User: The target is an HPF/RaiA family ribosome-associated protein from Pseudomonadota.

Target sequence: MQVQTNTDSNIQGRESIAEHVEQVLESTLARFRDRITRVEVHLSDVNAGKGGDDDKKAVMEVRPAGAAPTVVSATAGNLRDAIKGAAAKLVSALEHSLGKQSNHHRGPPAPSDPVADVGDEDVGIDAPR

Starting antibody Fv, numbered sequentially along each chain: VH: QVQLTESGPGLVAPSQSLSITCTVSGFSLTSYTVHWVRQPPGKGLEWLVVIRKKDNKYYNSALKSRLSISKDNSKSQVFLKMNSLQTDDTAMYYCARQSPLDYWGQGTTLTVSS VL: DIELTQSPATLSVTPGDSVSLSCRASQSVDEFLHWYQQKSHESPRLLIKYADELDSGIPSRFSGSGSGTDFTLSINSVETEDFGMYFCQQTFTDPYTFGGGTKLEIK

Model: All structures and outcomes here are a model's predictions, plausible but never measured.

User: How do aspartate in place of light-chain Phe32 and arginine in place of light-chain Thr91 look for binding?

Model: Very poor; predicted binding deteriorates sharply. Phe32 rests against the target's His20 and Arg80, and Thr91 grazes its Ser16. With both replaced by charged residues, the model cannot place the antibody reliably, and neither mutation can be blamed alone. The starting design stays as the reference.

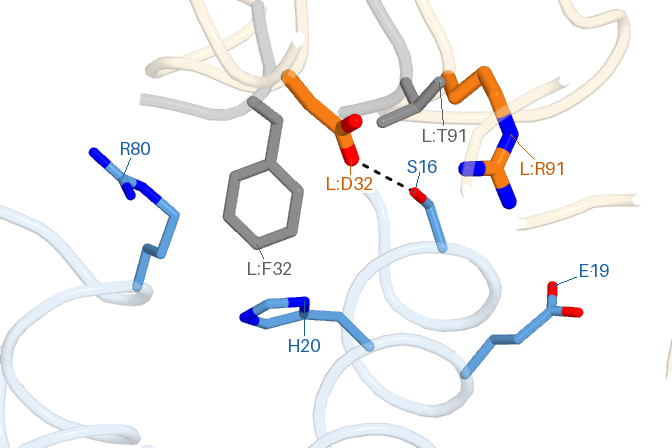
Light-chain Phe32 to aspartate and Thr91 to arginine near target Ser16, Glu19, His20 and Arg80, with old side chains gray, new ones orange and target residues blue. The close-ups each come from a single predicted structure, whose polar contacts are dashed; only those that persist from model to model count as bonds in the text.

User: True or false: isoleucine in place of light-chain Phe32, with aspartate in place of light-chain Tyr50, strengthens binding.

Model: False; predicted binding gets far weaker. Both original rings lie against target His20 and Arg80, and Tyr50 hydrogen-bonds to His20. No dependable binding position emerges without them, suggesting this patch needs aromatic cover. The reference stands.

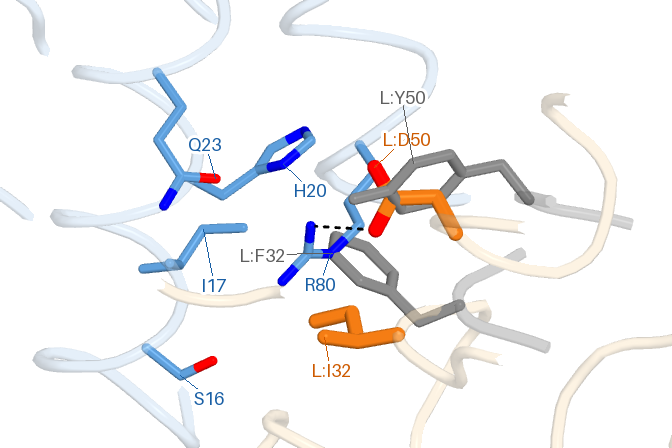
Light-chain Phe32 to isoleucine and Tyr50 to aspartate, with target Ser16, Ile17, His20, Gln23 and Arg80.

User: Weaker or stronger: the binder with tyrosine in place of light-chain Phe32?

Model: Stronger, the model predicts. The ring stays against target His20, now meets Ile17, and adds a hydrogen bond to His20. Light-chain Tyr50 switches its own hydrogen bond from His20 to target Gln23, while light-chain Phe92 loses contacts with target Gln12 and Ser16. Keeping the ring while adding a hydroxyl probably explains the gain. This becomes the reference.

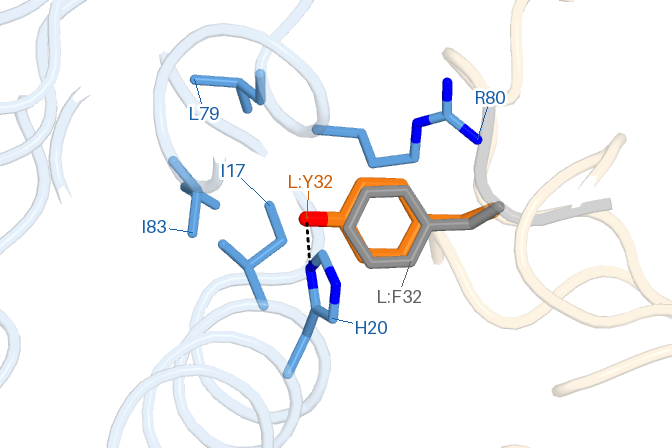
Light-chain Phe32 to tyrosine, with target Ile17, His20, Leu79, Arg80 and Ile83.

User: How is target recognition affected by tyrosine in place of heavy-chain Arg52 and asparagine in place of heavy-chain Ser99?

Model: Predicted recognition improves. Arg52 touches target Glu15 and forms a salt bridge with Glu19; tyrosine gives up that bridge and lies against both glutamates. Asn99 keeps serine's backbone hydrogen bond to target Gln23. Ring packing may compensate for the lost charge, but the credit cannot be divided. Both mutations join the reference.

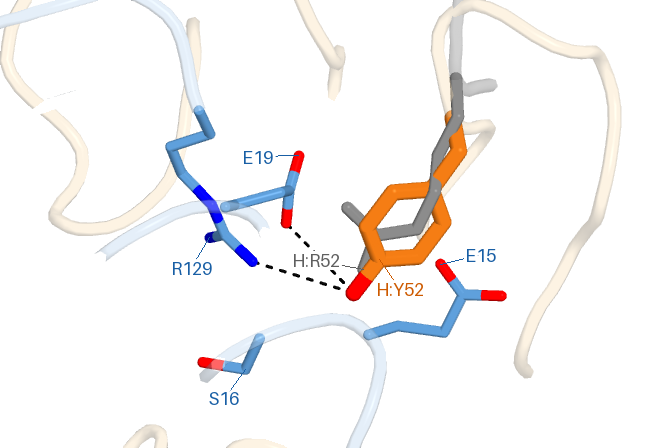
Heavy-chain Arg52 to tyrosine, with target Glu15, Ser16, Glu19 and Arg129.

User: Do methionine in place of heavy-chain Ser31 and lysine in place of light-chain Asp30 make this a weaker binder?

Model: Yes, far weaker in the prediction. Ser31 has no lasting target contact, but Asp30 nestles against target Asn78 and Leu79 and hydrogen-bonds to the backbone of Leu79 and Arg80. The mutant finds no convincing binding position. Lysine cannot accept those bonds, making it the likelier cause. Neither mutation is kept.

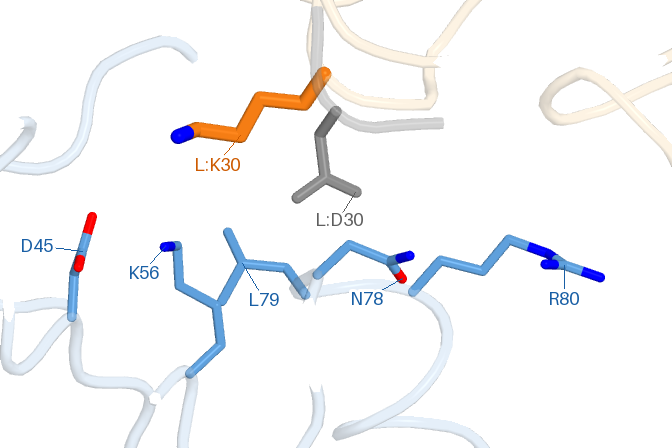
Light-chain Asp30 to lysine, with target Asp45, Lys56, Asn78, Leu79 and Arg80.

User: How do glutamine in place of heavy-chain Tyr52 and tryptophan in place of light-chain Tyr32 look for binding?

Model: Very poor; modelled binding falls steeply. Glutamine only brushes target Glu15 and Glu19. Tryptophan still meets target Ile17 and His20, but loses tyrosine's hydrogen bond to His20 and its contact with Arg80. The antibody shifts, loosening light-chain Asp30's hold on target Asn78 and Leu79. The larger ring may fit badly, though either mutation could be responsible. The reference stands.

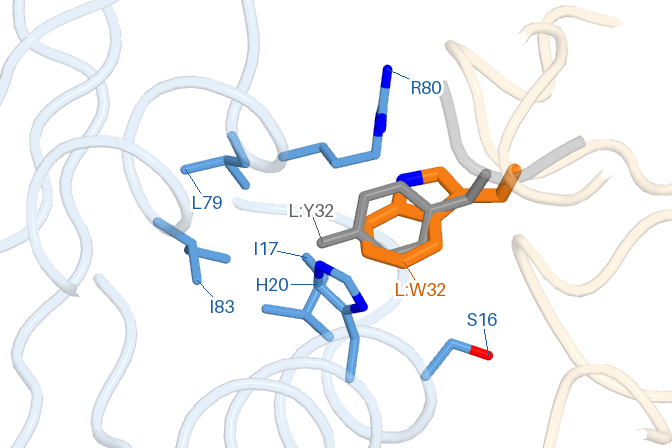
Light-chain Tyr32 to tryptophan, with target Ser16, Ile17, His20, Leu79, Arg80 and Ile83.

User: True or false: valine in place of heavy-chain Tyr52, with leucine in place of light-chain Tyr96, strengthens binding.

Model: False; it is predicted to weaken. Valine retains contact with target Glu15 but not Glu19, and leucine scarcely reaches target Ser16, against which Tyr96 sits. Heavy-chain Asn56 also loses its hydrogen bond to Glu15, although heavy-chain Asn99 gains one to Ser16. The smaller side chains probably cover this helix less well. Both tyrosines stay.

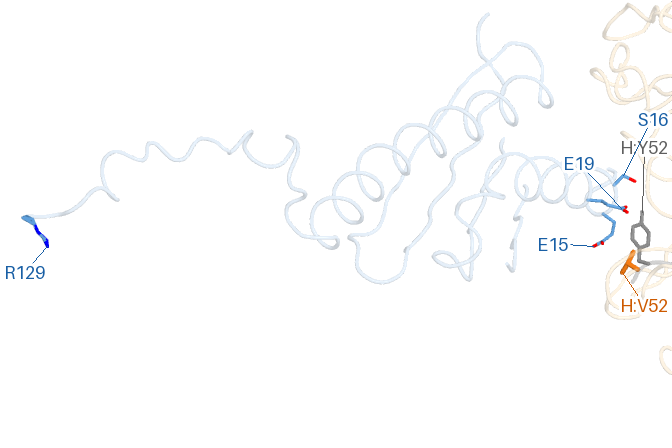
Heavy-chain Tyr52 to valine, with target Glu15, Ser16, Glu19 and Arg129.

User: Weaker or stronger: arginine in place of heavy-chain Ser31, plus alanine in place of light-chain Glu31?

Model: Stronger, by prediction. Arginine makes only glancing contact with target Glu26. Glu31 has a hydrogen bond to target Asn78 and a salt bridge with Arg80, but sits near the like-charged Asp81. Alanine simply rests on Arg80. New hydrogen bonds join light-chain Ser67 to Asn78, and light-chain Phe92's backbone to that of target Gly13. Relieved repulsion may contribute, though neither mutation is tested alone. Both enter the reference.

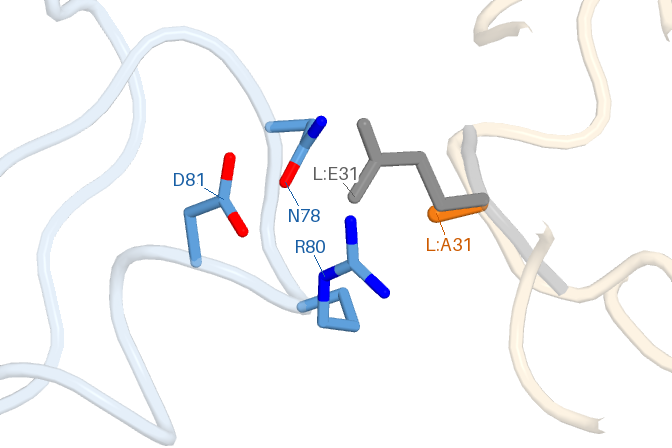
Light-chain Glu31 to alanine, with target Asn78, Arg80 and Asp81.

User: What does serine in place of light-chain Thr91 do to recognition?

Model: Predicted recognition is essentially the same. Both residues hydrogen-bond to target Ser16 through their backbone. Serine adds a side-chain bond to it, with no evident benefit, so the reference keeps threonine.

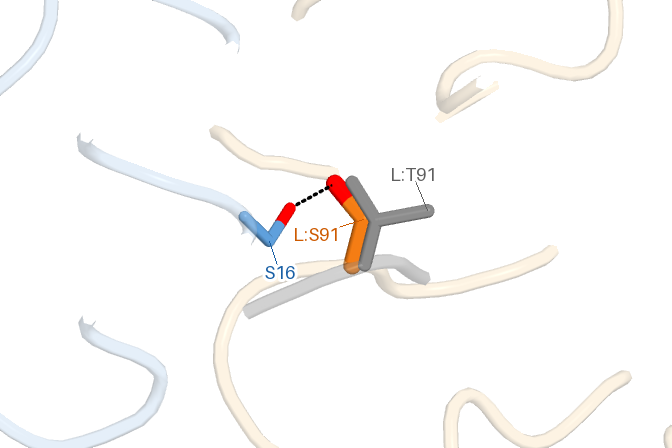
Light-chain Thr91 to serine, with target Ser16.

User: Is the binder weaker with glycine in place of heavy-chain Asp55 and valine in place of heavy-chain Asn56?

Model: Not weaker, just equivalent in the model. Position 55 makes no consistent target contact either way. Valine trades Asn56's hydrogen bond to target Glu15 for packing against it, and light-chain Phe92's bond to target Gly13 disappears. Both bonds seem dispensable here. The reference is unchanged.

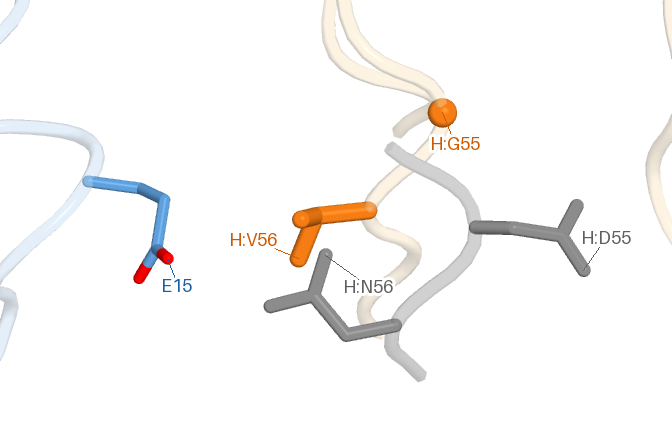
Heavy-chain Asp55 to glycine and Asn56 to valine, with target Glu15.

User: How do serine in place of heavy-chain Thr33 and valine in place of heavy-chain Asn56 look?

Model: Unremarkable, with predicted binding about level. Serine preserves threonine's hydrogen bond to target Glu19, suggesting the hydroxyl suffices, and valine again leans on Glu15. Heavy-chain Gln98 gains a bond to target Gln23, while the light chain loses bonds to target Gln12 and Gly13. Neither mutation is adopted.

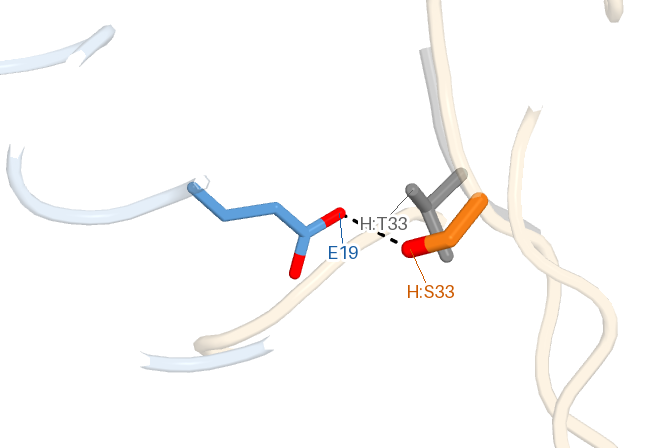
Heavy-chain Thr33 to serine, with target Glu19.

User: True or false: histidine in place of heavy-chain Tyr32, with serine in place of light-chain Thr91, strengthens binding.

Model: False; computed binding is essentially unchanged. Neither ring at heavy-chain position 32 engages the target steadily. Ser91 keeps the backbone bond to target Ser16, which needs no particular side chain, though light-chain Phe92's bond to target Gly13 lapses. The reference stands.

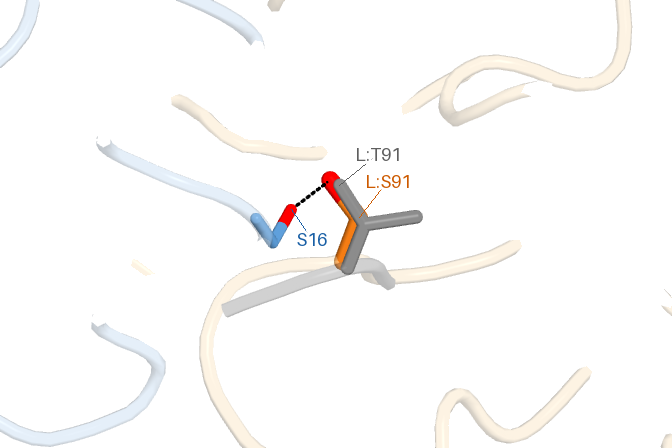
Light-chain Thr91 to serine, with target Ser16.

User: Weaker or stronger: valine in place of light-chain Asp30?

Model: Much weaker, the model predicts. Valine touches target Asn78 but loses the Leu79 contact and the hydrogen bonds to the backbone of Leu79 and Arg80. Light-chain bonds to target Gln12, Gly13 and Asn78 go too. Aspartate probably caps the exposed backbone NH groups where this helix begins, which neither valine nor lysine can do. Asp30 stays.

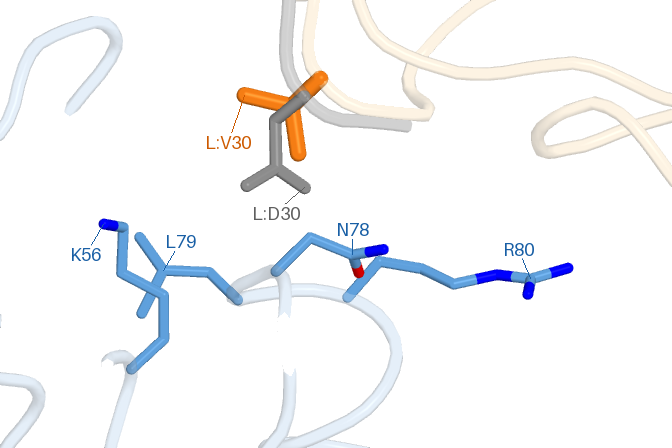
Light-chain Asp30 to valine, with target Lys56, Asn78, Leu79 and Arg80.

User: How does recognition respond to serine in place of heavy-chain Thr33 and asparagine in place of heavy-chain Gln98?

Model: It looks about the same in the prediction. Serine again holds the hydrogen bond to target Glu19. Gln98 only skims target Glu19 and Gln23, whereas asparagine hydrogen-bonds to Gln23; the contacts don't explain why that brings no gain. The reference stands.

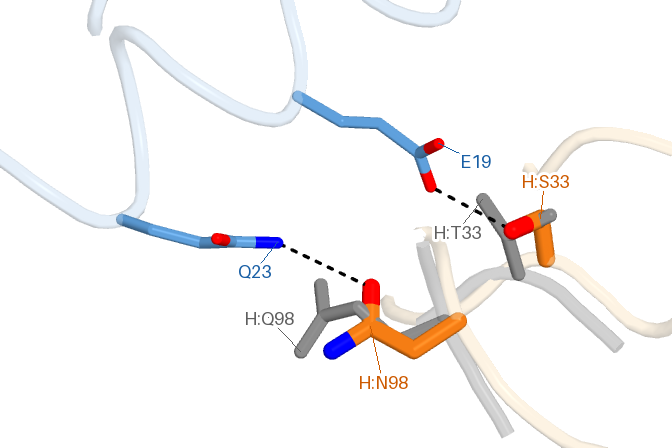
Heavy-chain Thr33 to serine and Gln98 to asparagine, with target Glu19 and Gln23.

User: Which design is best overall?

Model: The one carrying heavy-chain Arg31, Tyr52 and Asn99 with light-chain Ala31 and Tyr32. It is predicted to bind far better than the start, with a confidently modelled interface.

Its sequence: VH: QVQLTESGPGLVAPSQSLSITCTVSGFSLTRYTVHWVRQPPGKGLEWLVVIYKKDNKYYNSALKSRLSISKDNSKSQVFLKMNSLQTDDTAMYYCARQNPLDYWGQGTTLTVSS VL: DIELTQSPATLSVTPGDSVSLSCRASQSVDAYLHWYQQKSHESPRLLIKYADELDSGIPSRFSGSGSGTDFTLSINSVETEDFGMYFCQQTFTDPYTFGGGTKLEIK

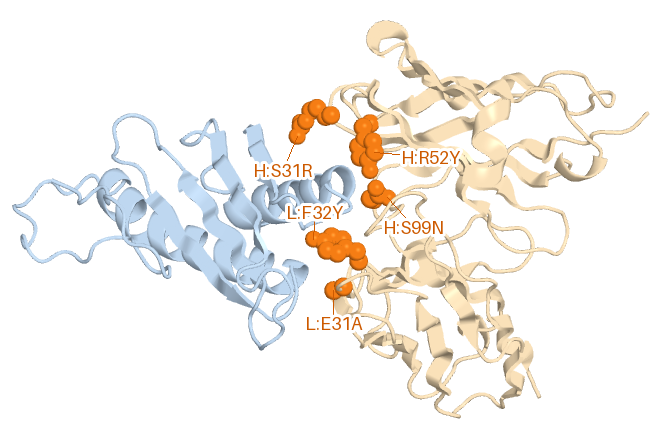
The final complex, target pale blue and binder pale orange, with side chains that differ from the start as orange spheres.

User: What does this target want from a binder?

Model: The predictions favor two light-chain features most clearly: aspartate at 30, bonding to the backbone of target Leu79 and Arg80, and tyrosine at 32, covering target Ile17 and hydrogen-bonding to His20. Around them, light-chain Tyr50 lies on His20, Tyr96 meets target Ser16, and Asp52 and Glu53 pair with target Arg80, the latter also with Lys84.

The heavy chain faces the target's glutamates, with Tyr52 and Tyr58 against Glu15, a small hydroxyl residue at 33 for Glu19, and Lys53 for Glu22. Heavy-chain positions 32, 55, 56 and 98 and light-chain 91 tolerate modest changes.

The predictions argue against losing the light-chain Asp30 cap and, less certainly because those mutations come in pairs, against replacing the interface's aromatic residues with smaller side chains, enlarging light-chain Tyr32, or placing an acid near target Asp81.